The target was a protein-glutamate O-methyltransferase from Bacillota.

Target sequence: MFKPKVPHPTDQEIQEICQIINETLGFNYTSRKKYLIQNRLNRHLLRLGLDNYHTYLALLRKEPQERNTLCELLTTNVTYFFREPLQFEYLAQTLLPSLSKEKKGTRKIRCWSAGSSSGEEAYSIAITCRETLGSGWDLKVLATDISSTHLTLGSEGVYPREKLESVPEKLRRKYFRPHEAMKEHYYIIPELRKDIIFRLANLLEEDSLPRRVRVDLIFCRNVFIYLSKEARTQILNHFYSRLNTGGYLFLGHSESIVSAAEPRWILLGKSVYKKR

Starting minibinder sequence: MTLVERVRELLEEQMKAVRRYARDGESLEPLKRQYRYTKREAEKLEGEDRDKHLRELNFLYEGGKMLKSFYED

Predicted starting complex, target first:
């Protein structure tokens, strides 16, 4: 068996790739990420029939869709249903009851899973809202990501049995069904799937969402770790303008907003913030 | 221009149509017209190229149609 030729990027080619990703997503990648970039990209280059980074860089400059593919390859993270379970408990026990009092006139709840990946977060939000508020509420969850592959997985709503291990048994029985054609796979019931709207979007492209879009909850977890300080500021301004009065922003466990620099956000605990 | 390149340009036109509809749109028809044309061209692709471009088109179109459900009253 012949081994394929292994592409080797120059330091300058790595810098150009970092520049493209940083410009596209507002990231702060540096050439210190060379091994990560090489490990993630070499297999992809071989799939494209390319044996050098010079040709790949030409493709990236020509094709905006390939830039999205690059970003997918360099930002893939493992996620699971009800990640950070204390945040969902807090949502159910405290935040949704408070929101329901304020919104009893319309009975509408609008949520945004920003960086939704393969959909586990968006479905966890929807399940939590349905379990807390009941069927009399008009629930919609906007699920955005840069990866069309992840969005396809989320929109199909079919998961291997292992992915359901983080879902409490009562909720598994209620919201998932065995897949008829795919062994050891389960699908999200259609009633819940209809609550989620999946959309390809880049958080830095504020004009990808109309100014009239408003939501009560934003989850943007484990995304800020990739972002430059400037990109974080832009995205926080965007989120502030999209949240209804009294709305909440959820960040990942290791992520925070410095309150002295961002007085518009009140920390409630568990990396959850209220719009002032 | 290759077929892949043409489909990629049509996806950019779909994004523009979504933005116009979302900003000021009175009718879904311009958005639907662009979708139908882009879909017809993307269906001429083969294999993974076809599937990828049709998936991206679907998320642009379906997500765009539903954005108004998030408008404040």
């Amino acid at each position: 068996m012949f081994k394929p030729k292994v592409p080797h990027p120059t330091d300058q080619e790595i810098q150009e790739i970092c520049q493209i990703i940083n410009e596209t997503l507002g990231f702060n990648y540096t050439s210190r990420k060379k091994y990560l970039i090489q490990n993630r990209l070499n297999r992809h280059l071989l799939r494209l029939g390319l044996d050098n980074y010079h040709t790949y860089l030409a493709l990236l400059r020509k094709e905006p869709q390939e830039r999205n593919t690059l970003c997918e390859l360099l930002t893939t993270n493992v996620t699971y249903f009800f990640r950070e379970p204390l945040q969902f408990e807090y949502l159910a026990q405290t935040l949704l009851p408070s929101l329901s009092k304020e919104k009893k006139g319309t009975r509408k709840i609008r949520c945004w899973s920003a960086g939704s990946s393969s959909g586990e977060e968006a479905y966890s939000i929807a399940i939590t809202c349905r379990e807390t508020l009941g069927s009399g509420w008009d629930l919609k969850v906007l699920a955005t990501d840069i990866s069309s592959t992840h969005l396809t997985l989320g929109s199909e709503g079919v998961y291997p049995r292992e992915k359901l291990e983080s879902v409490p048994e009562k909720l598994r029985r209620k919201y998932f069904r065995p897949h008829e054609a795919m062994k050891e796979h389960y699908y999200i019931i259609p009633e819940l799937r209809k609550d989620i709207i999946f959309r390809l979007a880049n958080l830095l492209e504020e004009d990808s969402l109309p100014r009239r879009v408003r939501v009560d909850l934003i989850f943007c977890r484990n995304v800020f770790i990739y972002l430059s300080k400037e990109a974080r500021t832009q995205i926080l301004n965007h989120f502030y303008s999209r949240l209804n009065t009294g709305g909440y922003l959820f960040l990942g466990h290791s992520e925070s907003i410095v309150s002295a620099a961002e007085p518009r956000w009140i920390l409630l605990g568990k990396s959850v913030y209220k719009k002032r | 221009m290759t077929l892949v390149e043409r489909v990629r340009e049509l996806l950019e036109e779909q994004m523009k149509a979504v933005r116009r509809y979302a900003r000021d749109g009175e009718s879904l028809e311009p958005l639907k017209r662009q979708y139908r044309y882009t879909k017809r061209e993307a269906e001429k692709l083969e294999g993974e190229d076809r599937d990828k471009h049709l998936r991206e088109l679907n998320f642009l179109y379906e997500g765009g149609k539903m954005l108004k459900s998030f408008y404040e009253d």

All structures and outcomes were computed rather than measured, each effect coming from a comparison of predicted interfaces.

Given F59K and L67V together, the binder was predicted to bind worse than the starting design, which served as the initial template (the best design so far). In the template, Phe59 on binder helix 3 lay against target Leu151 and Phe198, and Leu67, two turns along, against target Arg199 and Pro210. The variant could not be placed on the target with confidence. A charge at a hydrophobic patch and a shorter side chain at position 67 could each have weakened the packing, but their effects were not separated. Neither change was kept.

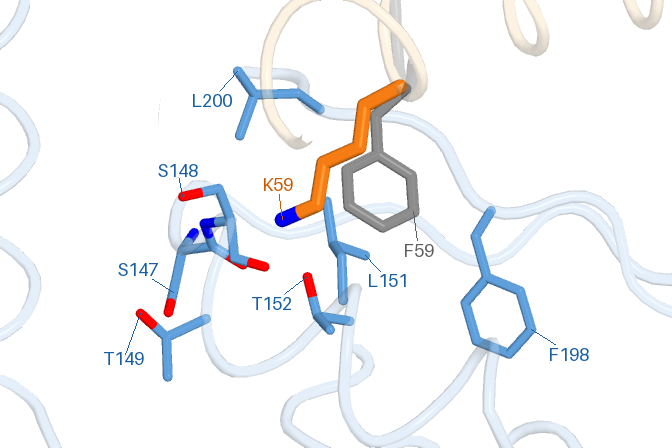
F59K, with the variant overlaid on the template's pose near target Leu151, Thr152 and Phe198, showing the old side chain in gray, the new one in orange and target residues in blue. Here and below, any dashes link polar atoms that lie close in one sampled model; the text goes by what most predictions agree on, which may be fewer bonds.

The modelled interface for E56F with D73N was better than that of the template. Position 56, on helix 3, had no consistent target partner as either glutamate or phenylalanine. At the binder's C terminus, Asn73 gave up the salt bridge from Asp73 to target Lys108, and binder Glu72 lost a backbone hydrogen bond with target Arg212. These contacts did not explain the gain. Both changes were carried into the new template.

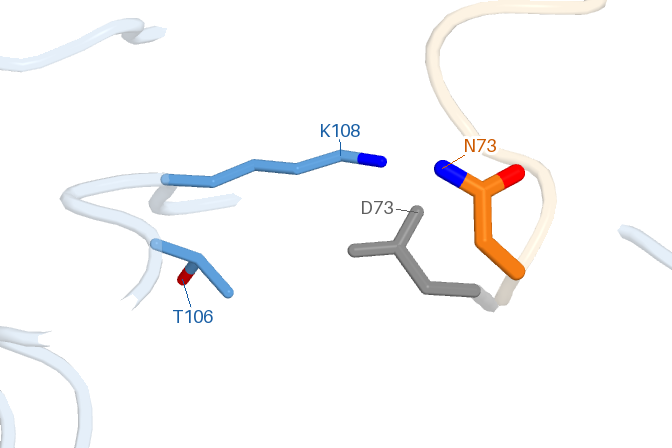
D73N, shown with target Thr106 and Lys108.

R23D produced much tighter predicted binding. Arg23, on binder helix 1, had made no lasting contact, whereas Asp23 formed a salt bridge with target Arg199 and rested against target Pro210. Helix 3 also adjusted: binder Phe59, Met66 and Leu67 gained contacts with target Thr152, Lys194 and Ile197, respectively, while binder Met66, Phe70 and Tyr71 lost contacts with target Lys140, Arg214 and Val213. The charge reversal probably replaced repulsion near Arg199 with attraction. This variant became the template.

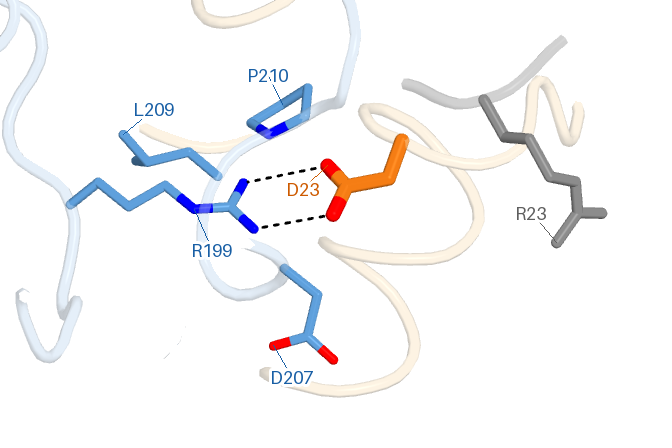
R23D, shown with target Arg199, Asp207, Leu209 and Pro210.

E43K was computed to be roughly neutral for affinity. Position 43 lay on binder helix 2, and neither glutamate nor lysine engaged the target consistently, which was presumably why this charge reversal mattered so little. The template kept Glu43.

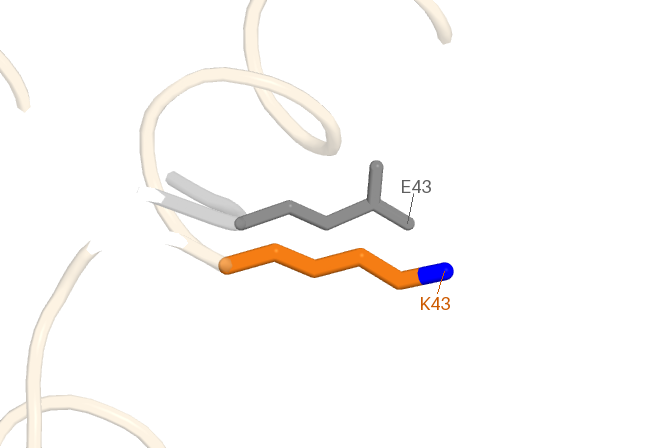
E43K, with no target residue near enough to be drawn.

With F70I, the binder was expected to bind about as well as the template. Phe70, on helix 3, sat among target Arg110, Lys140, Val141, Leu142, Ile197, Val213 and Val215. The smaller Ile70 reached only Arg110, Leu142 and Val213, but preserved the backbone hydrogen bond to Arg110. Binder Glu72 gained a salt bridge with target Lys103 and contacts with target Lys108 and Arg110, while binder Asp23 lost its salt bridge and binder Leu67 its contact with target Ile197. Isoleucine may have retained enough hydrophobic packing, with the Glu72 contacts offsetting the losses. The change was not adopted.

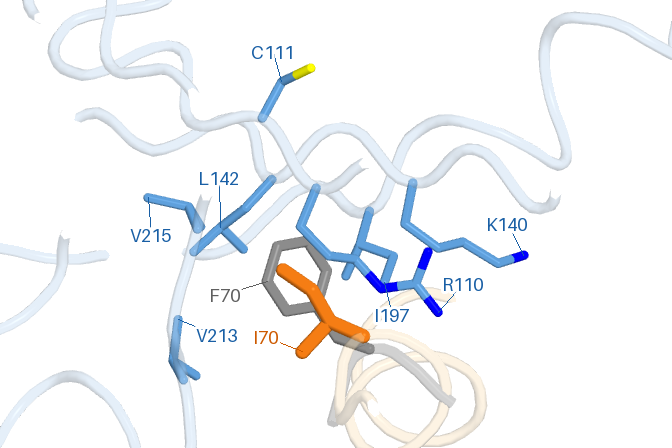
F70I, shown with target Arg110, Lys140, Leu142, Ile197, Val213 and Val215.

The predicted interface for F56T was far worse than that of the template. In this template, binder Phe56 had come to lie against target Ser148, whereas Thr56 only grazed target Ser148 and Leu200. The salt bridges from binder Asp23 to target Arg199 and from binder Arg55 to target Glu156 both disappeared, as did the contact of binder Phe59 with Arg199. New contacts with the target loop at Pro210, Arg211 and Arg214 did not make up the difference. The large ring may have helped to seat helix 3, and β-branched threonine is also less suited to a helix. Phe56 was retained.

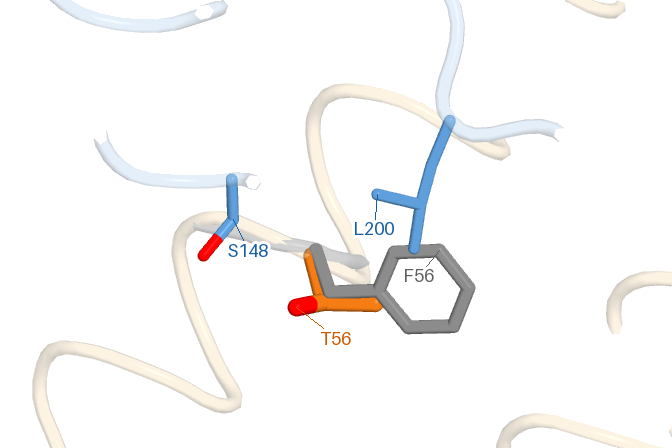
F56T, with the template binder overlaid on the variant's pose near target Ser148 and Leu200.

Combining E12P with R55Y produced much weaker predicted binding. Glu12, on binder helix 1, had only brushed target Gln65, while Arg55, on helix 3, had paired with target Glu156. No reliable binding arrangement emerged for the variant. Proline tends to disrupt a helix, and tyrosine cannot supply the charge for a salt bridge, so either change or both could have been responsible. The template was unchanged.

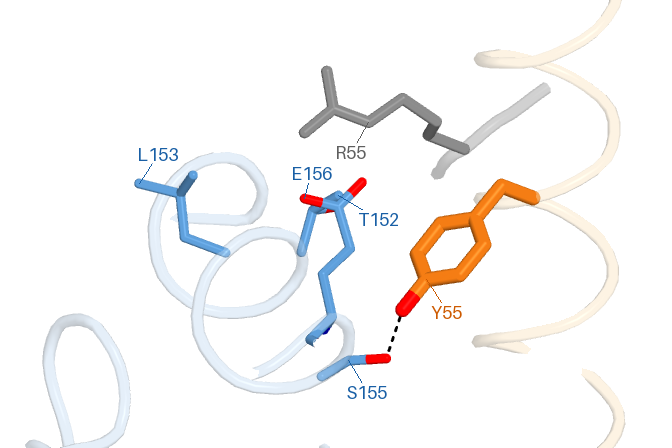
R55Y, shown with target Thr152, Leu153, Ser155 and Glu156.

R55K with M66I was modelled as a strongly affinity-reducing pair. Binder Lys55 kept the salt bridge with target Glu156 and added a contact with target Thr152. Farther along helix 3, Met66 had lain against target Lys194 and Ile197, and Ile66 kept Ile197 but exchanged Lys194 for Lys140. The binder gained contacts with target Pro210, Val213 and Arg214, yet lost the Asp23 salt bridge, the packing of Leu67 against target Ile197 and the backbone hydrogen bond from Phe70 to target Arg110. Two apparently conservative changes thus seemed to shift the binder's seating, although neither could be blamed individually. Both were discarded.

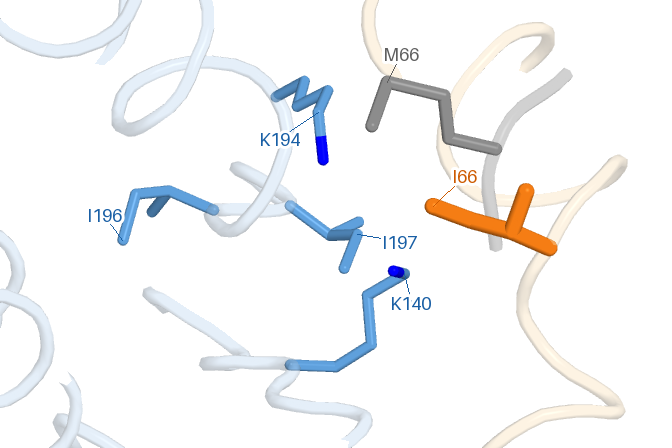
M66I, shown with target Lys140, Lys194, Ile196 and Ile197.

Given F70H, the binder was predicted to bind far worse. Binder Phe70 had occupied the largely nonpolar site around target Leu142, Ile197, Val213 and Val215, and with histidine there the complex had no dependable pose. Since isoleucine had been tolerated, the site probably depended on hydrophobic character more than on a ring, and the polar imidazole would be costly to bury. Phe70 stayed in the template.

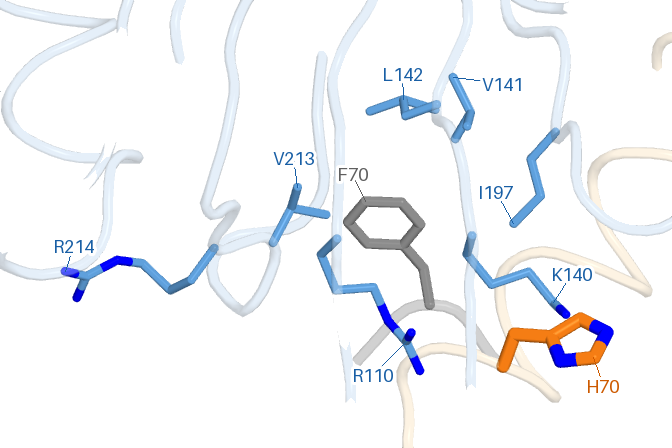
F70H, shown with target Arg110, Lys140, Val141, Leu142, Ile197 and Val213.

The computed interface for R55W was much poorer than that of the template. Binder Trp55 leaned against target Leu151 and Thr152 in place of the salt bridge from Arg55 to target Glu156. Its neighbours Phe56 and Phe59 lost their contacts with target Ser148 and Thr152, respectively, and the binder's Asp23 salt bridge was again absent. The bulky, uncharged indole appeared both to remove a charge pair and to disturb nearby packing. Arg55 was kept.

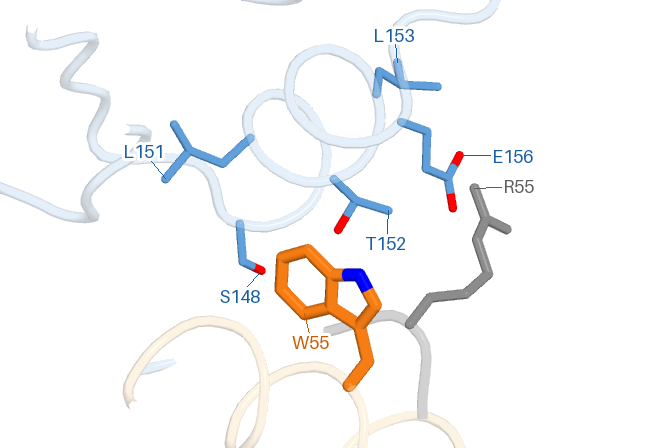
R55W, shown with target Ser148, Leu151, Thr152 and Glu156.

G63N produced tighter binding in the prediction. Gly63, on binder helix 3, had made only glancing contact with target Ile197 and Phe198. Asn63 formed hydrogen bonds with target Ser155, Arg193 and the backbone of Phe198, and also packed against Phe198. Its amide, able both to donate and to accept hydrogen bonds, probably filled a gap bordered by polar groups that glycine could not reach. The change was carried into the template.

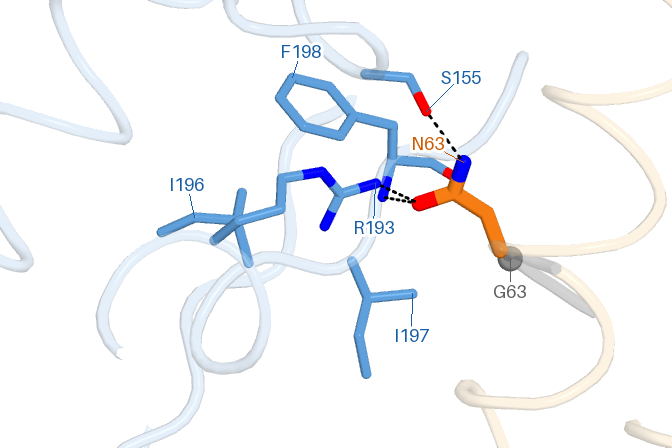
G63N, shown with target Ser155, Arg193, Ile197 and Phe198.

R8D was predicted to be an essentially affinity-neutral change. Arg8, on binder helix 1, had scarcely reached target Gln65, and Asp8 had no persistent partner. So marginal a contact apparently contributed little, and the template kept Arg8.

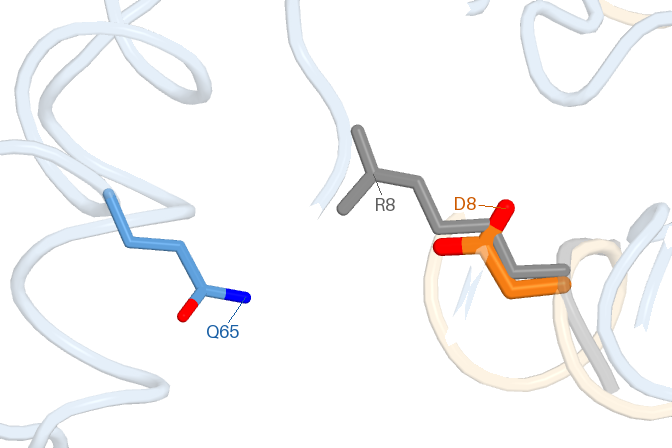
R8D, shown with target Gln65.

With M66R, the binder was expected to bind much as the template did. Like methionine, binder Arg66 lay along target Lys194 and Ile197, and it added hydrogen bonds to the backbone of target Lys194 and Ile196. Binder Tyr71 gained a hydrogen bond to target Arg199 and a contact with target Val213. However, binder Asn63 and Ser69 lost hydrogen bonds to target Arg193 and Arg110, respectively, and binder Phe70 drew away from target Ile197. The long, flexible arginine chain probably stood in for methionine, with gains and losses roughly cancelling. Met66 was retained.

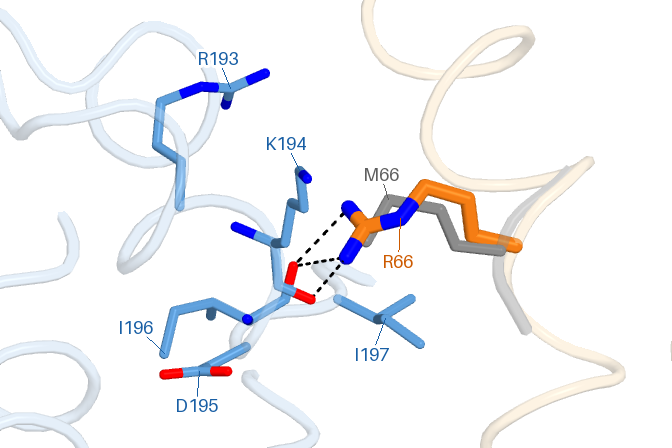
M66R, shown with target Arg193, Lys194, Ile196 and Ile197.

The modelled interface for F70R was far worse than that of the template. Whereas binder Phe70 had been enclosed by target residues including Leu142, Ile197 and Val213, the arginine variant could not be positioned reliably. A positive charge was probably unsuited to a hydrophobic site flanked by target Arg110 and Lys140, a reading consistent with the isoleucine and histidine variants. The change was rejected.

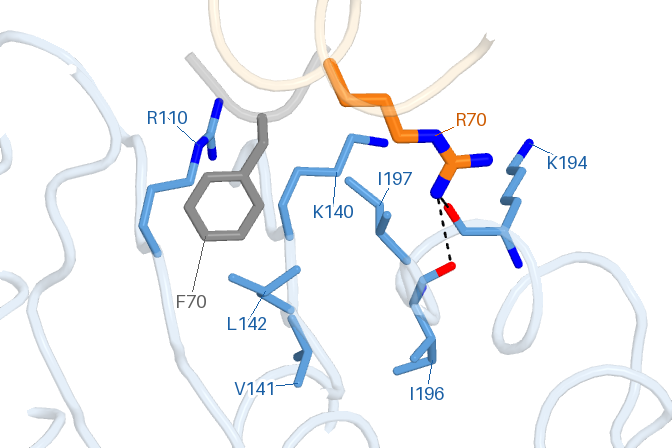
F70R, shown with target Arg110, Lys140, Val141, Leu142 and Ile197.

The best design overall carried R23D, E56F, G63N and D73N. Its interface was modelled with confidence, and it was predicted to bind far better than the starting design.

Final sequence: MTLVERVRELLEEQMKAVRRYADDGESLEPLKRQYRYTKREAEKLEGEDRDKHLRFLNFLYENGKMLKSFYEN

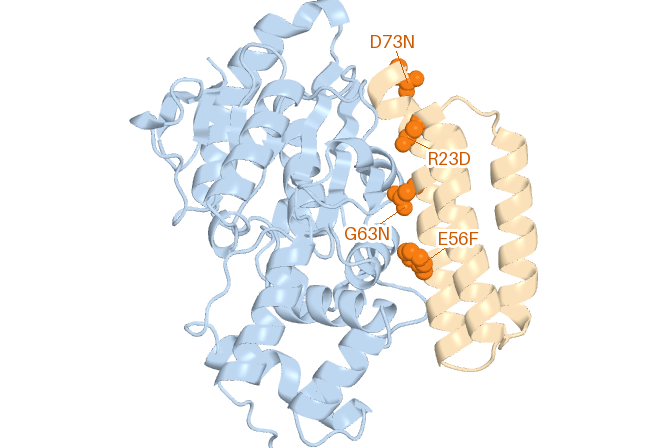
The whole final complex, with the target in pale blue, the binder in pale orange and the side chains changed by R23D, E56F, G63N and D73N as orange spheres.

Overall, the predictions favored a binder that presented helix 3 to the target, with a hydrophobic side chain at position 70, either phenylalanine or isoleucine, against target Leu142 and Val213. On the same helix, they favored phenylalanine over threonine at position 56 near target Ser148, a hydrogen-bonding asparagine at 63 beside target Ser155 and Arg193, and arginine at 55 opposite target Glu156. On helix 1, aspartate at 23 suited target Arg199, although one variant lost that salt bridge at no net cost. Binder Phe59 and Leu67 supplied further nonpolar packing around target Leu151, Ile197 and Phe198, but were changed only together. Position 66 accepted the long, flexible chain of methionine or arginine, and positions 8 and 43 tolerated charge reversal.

The predictions disfavored histidine or arginine at binder position 70, threonine at 56 and tryptophan at 55. The combinations F59K with L67V, E12P with R55Y, and R55K with M66I were also disfavored, though only as pairs.